A tyrosine on a loop of the target sat at the centre of this binding site, with side chains from the binder's second and third helices gathered around it. The target was an archaeal protein of the TIGR04076 family, and the binder was a minibinder of 68 residues. Every structure and outcome here came from computation, and nothing was measured in an assay.

The target's sequence was: MTFKISIEITDILEEGNCPVGHTVGETFSYPEDRGKICAAAFNAIFPYIRVLESGGSYPFFEDDGNMHKACCPDYKRPVVFKMTRTTI

The starting binder's sequence was: SLLGRLRRLRSMIEDIDSPDARELREGIEEHMRVVEPEGANPSERAILKEQSIRNRVRIVVAVHAANN

Predicted starting complex, target first:
């Protein structure tokens, strides 16, 4: 079974802008767009991408296990990344 | 619990005497005050901010270990 992983920036939790220029609404395809994501942010989200890609899930959010959210480590202004898995 | 996880994060950097660690401890304590009244049902925002803090703690600890 093959999975497609998409990534969307859905929120910035405090006032201010991402210093590397990420904005709400930005979207990425994994693995093709890996280099377009802030390195610290990608490091933070990558383990969750690997779990989703392997067919696993995090039961944390109310969904069917095809989604997870994680933040970059800029805790004063966290950028929220929503990762979504679809079967292909 | 979310508050329990924040207490553990604070303890992980308790003995690190750097400007980054001191600032991060203040940020953790501020978030603990935000989370405390939410009790057993923390908001998604509170959960995501704890995750962001946790990842920052890992960076601070790693930098400290590399320099000591």
């Amino acid at each position: 079974m093959t999975f497609k992983i998409s990534i969307e920036i859905t929120d910035i939790l405090e006032e201010g802008n991402c210093p590397v220029g990420h904005t709400v609404g930005e979207t990425f395809s994994y693995p093709e767009d890996r280099g377009k994501i802030c390195a610290a942010a990608f490091n933070a989200i990558f383990p969750y991408i690997r779990v989703l890609e392997s067919g696993g899930s995090y039961p944390f959010f109310e969904d069917d296990g095809n989604m997870h959210k994680a933040c970059c480590p800029d805790y004063k202004r966290p950028v929220v990344f929503k990762m979504t898995r679809t079967t292909i | 619990s979310l508050l329990g996880r924040l207490r553990r994060l604070r303890s992980m950097i308790e003995d690190i005497d750097s400007p980054d660690a001191r600032e991060l401890r203040e940020g953790i304590e501020e978030h603990m005050r935000v989370v405390e009244p939410e009790g057993a049902n923390p908001s998604e925002r509170a959960i995501l901010k704890e995750q962001s803090i946790r990842n920052r703690v890992r960076i601070v600890v790693a930098v400290h270990a590399a320099n000591n």

That tyrosine was the target's Y75. Binder helix 3 also reached across a target strand at K69 to C71, and over to a loop bearing L13 and E14. Each variant made one substitution in the parent, meaning the best design so far, and replaced it only by ranking higher.

We began on helix 3 with I47L, which was predicted to be tolerated, ranking about level with the parent. Leucine rested against the target's F60 just as isoleucine had, so either hydrophobic shape seemed to suit that ring.

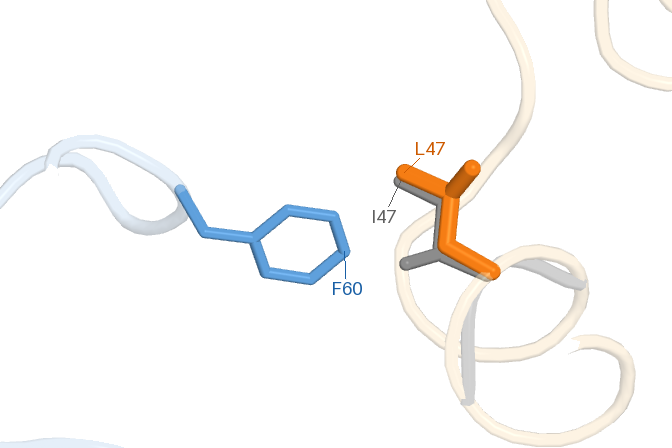
I47L is shown beside target F60, with the old side chain gray, the new one orange and the target blue. Here and below, any dashes link polar atoms that lie close in one sampled model; a bond that most other predictions lack is treated as absent in the text.

D15G, in a binder loop, left the ranking essentially unchanged. Neither aspartate nor glycine kept up a contact with the target, which probably explained the indifference.

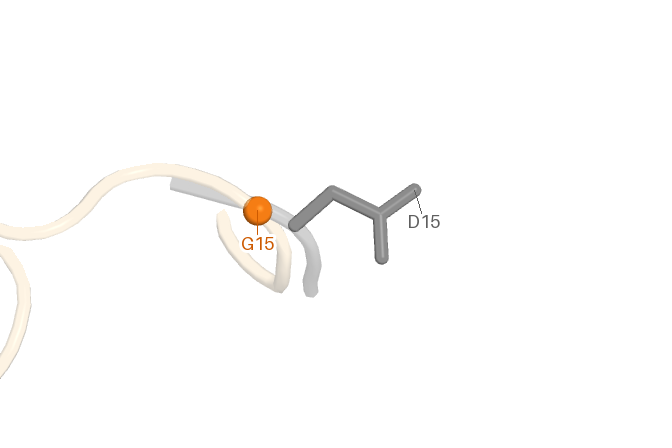
D15G is shown with no target residue near enough to draw.

On helix 2, G27I was predicted to bind worse. The glycine had only grazed the target's Y75, and with isoleucine the binder could not be placed reliably. A bulky, branched side chain was probably more than that space could hold.

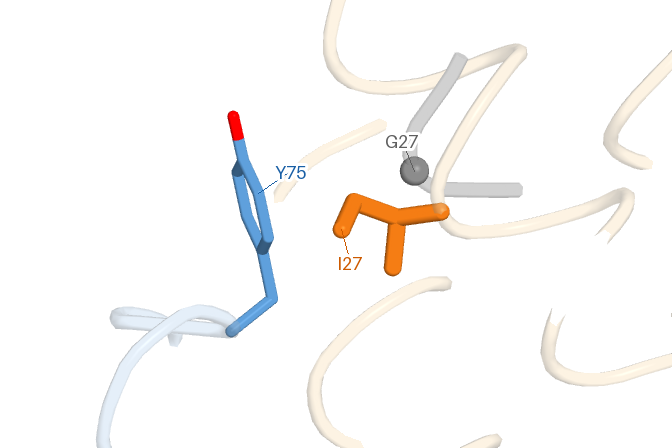
G27I appears next to target Y75.

E23L, on the same helix, ranked about the same as the parent. Glutamate had formed a salt bridge with the target's K76. Leucine gave that up, but its backbone hydrogen-bonded to target Y75, and binder R56 picked up contacts with target P73, perhaps offsetting the loss.

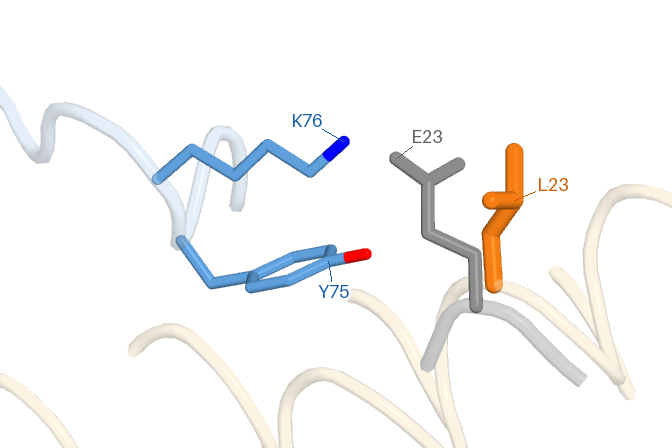
E23L is drawn with target Y75 and K76.

Back on helix 3, the calculation disfavored S52Q. Serine had nestled against the target's Y75 and P78 while hydrogen-bonding to the backbone of C72 and Y75. Glutamine yielded no dependable binding arrangement, plausibly because it was too long to bond from so close.

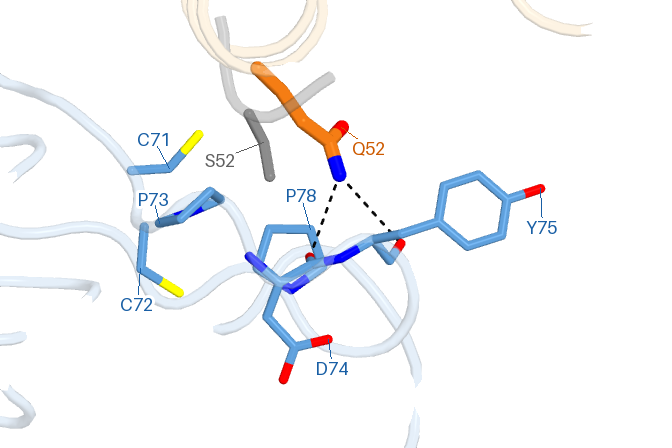
S52Q is shown among target C72, Y75, P78 and their neighbours.

K49E ranked far lower. This helix 3 lysine had made a salt bridge with the target's E14, and after the charge reversal the binder's position became uncertain. An attraction had probably turned into a repulsion between acids.

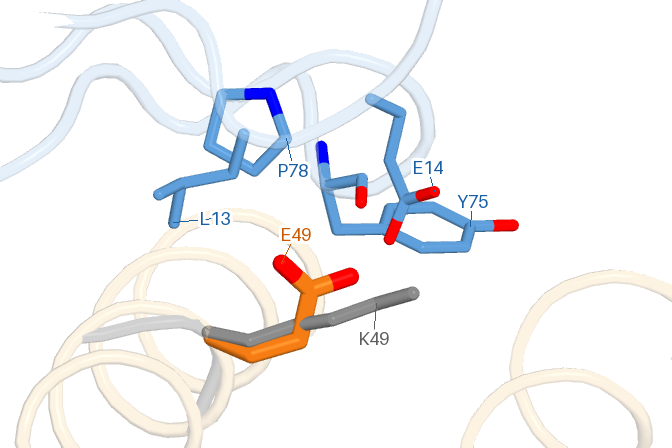
K49E is overlaid on the parent's pose, near target L13, E14, Y75 and P78.

Next door, L48K was predicted to be severely damaging. Leucine had lain against the target's strand residues K69, C71 and V80, and lysine produced no convincing complex. The likely cost was burying a charge in a largely nonpolar patch, beside another lysine.

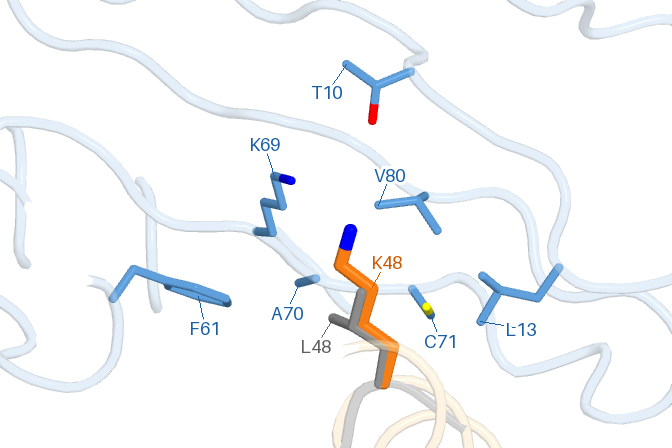
L48K is overlaid on the parent's pose, with target residues including K69, C71 and V80.

G27A, on helix 2, was predicted to bind better. Where glycine had hardly reached the target's Y75, alanine settled against it. Binder N55 also gained a hydrogen bond to the backbone of target C71, and binder R56 engaged target P73. A methyl group apparently filled a gap too small for isoleucine, and this variant became the parent.

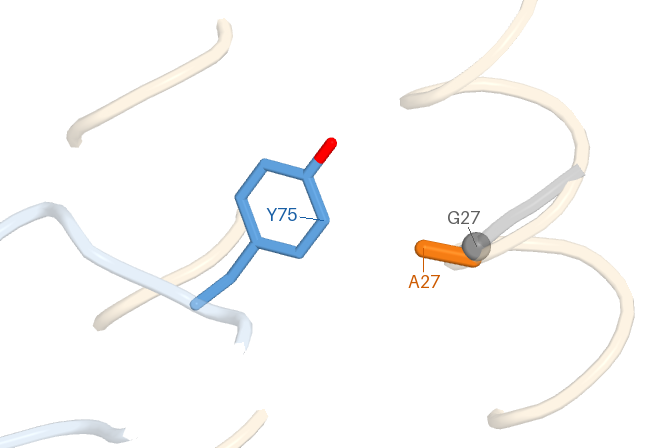
G27A appears next to target Y75.

R45Y, on helix 3, ranked higher than that new parent. Arginine had touched the target's L13, hydrogen-bonded to its backbone and formed a salt bridge with E14. Tyrosine lay against both residues and hydrogen-bonded to E14. Its ring may have covered this loop better while still offering the acid a polar partner. Y45 was carried forward with A27.

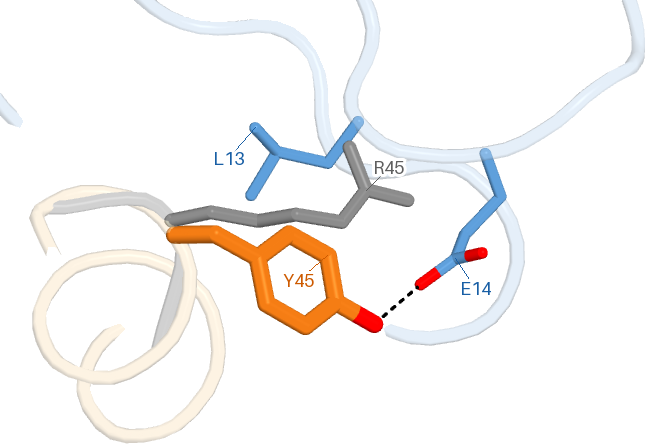
R45Y is drawn with target L13 and E14.

At the same position, Y45E was disfavored. Glutamate still touched the target's L13, but it lost the hydrogen bond to E14 and set a negative charge near that acid. Repulsion was the likely explanation, and tyrosine stayed.

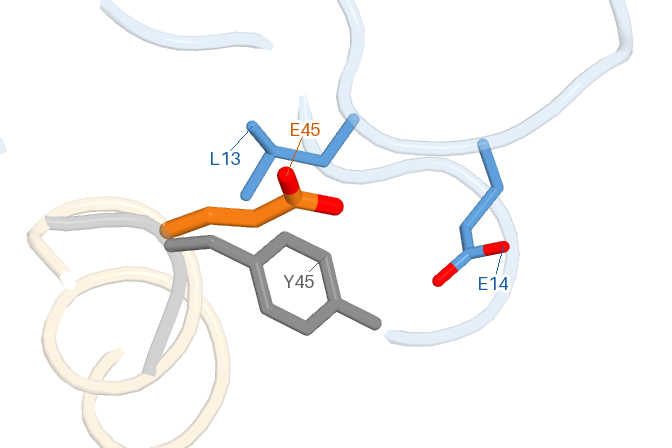
Y45E is drawn with target L13 and E14.

K49D was predicted to bind much worse. It removed the lysine that paired with the target's E14, and no reliable pose emerged. Aspartate fared as glutamate had, which suggested that charge mattered more here than the length of the acid.

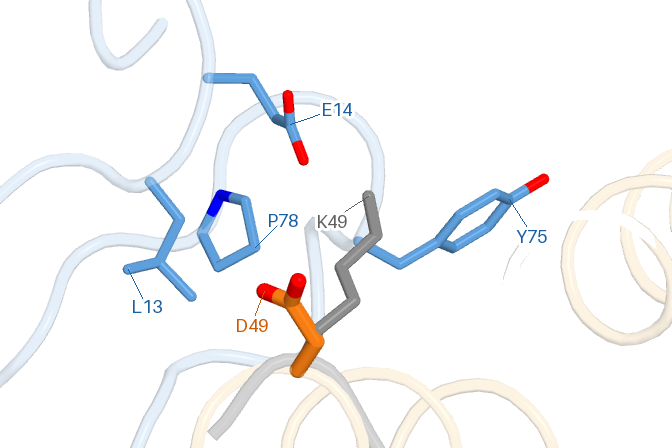
K49D is overlaid on the parent's pose, near target L13, E14, Y75 and P78.

S52A ranked far below the parent. Alanine still sat against the target's Y75 and P78, but the hydrogen bonds to the backbone of C72 and Y75 were gone. A new bond from binder K49 to the Y75 backbone did not make up for them. Taken with S52Q, this implied that both serine's hydroxyl and its small size mattered.

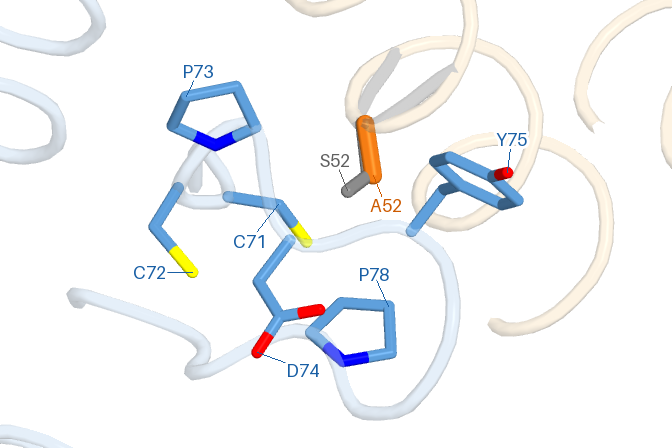
S52A is shown among target C72, Y75, P78 and their neighbours.

On helix 2, the calculation strongly disfavored L24E. Leucine had pressed against the target's Y75, whereas the glutamate variant could not be docked with any certainty. A carboxylate was presumably a poor replacement for a hydrophobic surface beside that ring.

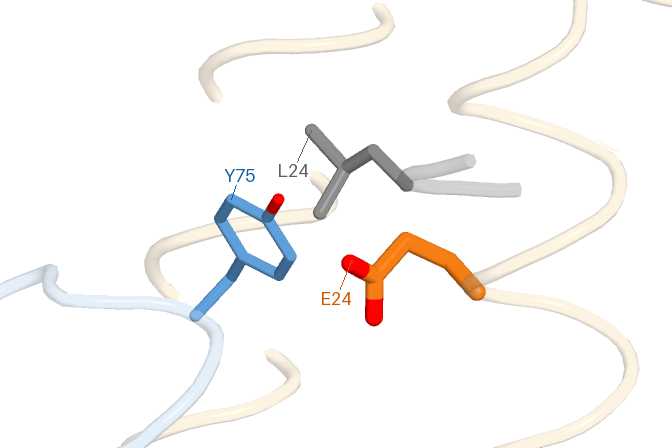
L24E appears next to target Y75.

N55S, on helix 3, was predicted to be advantageous. Serine kept the contact with the target's P73 but lost asparagine's hydrogen bond to the C71 backbone, while binder Q51 came to rest against C71. The smaller residue may have let the helix settle, though the contacts did not clearly explain the gain. S55 joined the parent.

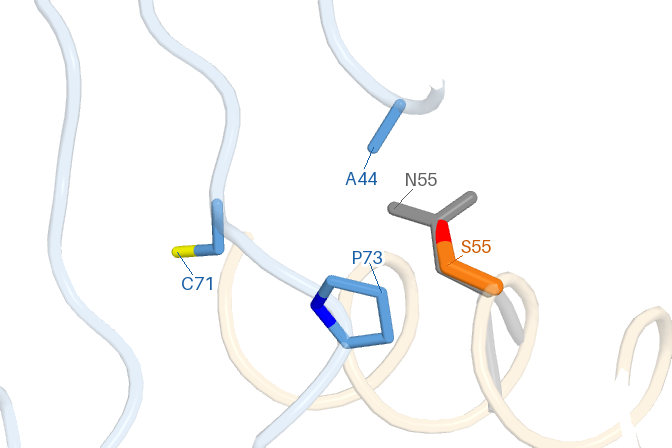
N55S is shown with target A44, C71 and P73.

D20Q, on helix 2, made no appreciable difference to the ranking and was not kept. Aspartate had merely brushed the target's Y75, and glutamine found no lasting contact, so little seemed to be at stake.

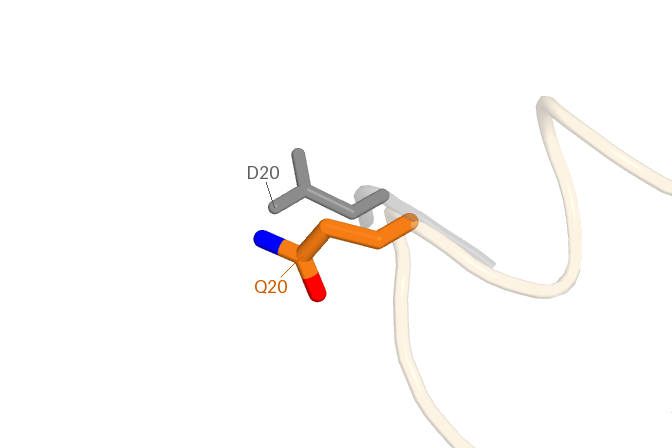
D20Q is shown with no target residue near enough to draw.

E23F ranked lower than the parent. Phenylalanine gave up the salt bridge and packing with the target's K76, and only skimmed Y75. Elsewhere, binder K49 gained a hydrogen bond to the target's Y75 backbone, and binder Q51 lost its packing against target C71. Since leucine had been tolerated here in an earlier parent, the lost salt bridge was probably not the whole story, and the larger ring may have fitted poorly.

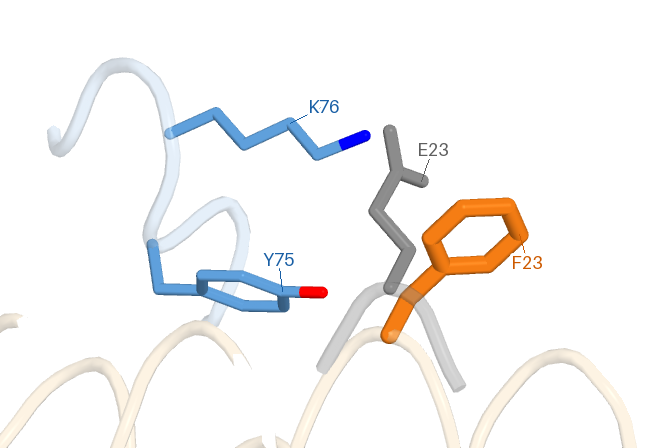
E23F is drawn with target Y75 and K76.

The best design overall therefore carried G27A, R45Y and N55S. It ranked far above the starting binder, and its interface was predicted with confidence.

Its sequence was: SLLGRLRRLRSMIEDIDSPDARELREAIEEHMRVVEPEGANPSEYAILKEQSIRSRVRIVVAVHAANN

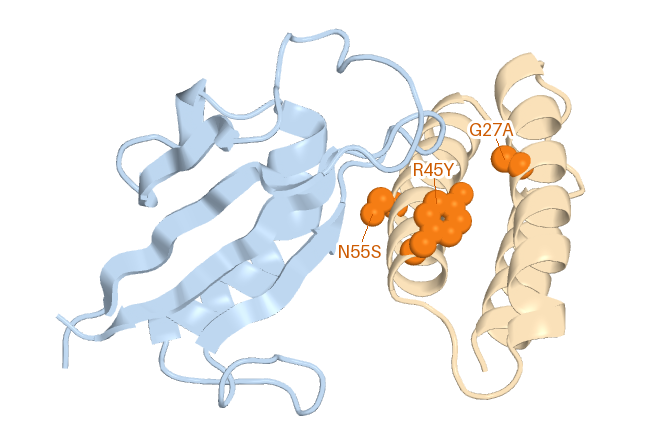
The whole final complex is shown with the target pale blue, the binder pale orange and the side chains changed from the start as orange spheres.

So what did this target want from a binder? Around its Y75, the predictions favored close, nonpolar packing from binder L24 and a small alanine at 27. On helix 3, they favored hydrophobic L48 against the target's strands and a small hydroxyl at S52 to reach the loop backbone. Facing the target's E14, they preferred a positive K49 and a tyrosine at 45, and beside its P73, serine over asparagine at 55. Binder E44, Q51, I53, R56 and I59 completed the modelled interface but were never varied.

Binder positions 15, 20 and 47 accepted the substitutions tried, and 23 accepted leucine. What the predictions counselled against was an acid at 45 or 49, a charge in place of the leucine at 24 or 48, bulk at 27 or 52, phenylalanine at 23, and the loss of the S52 hydroxyl.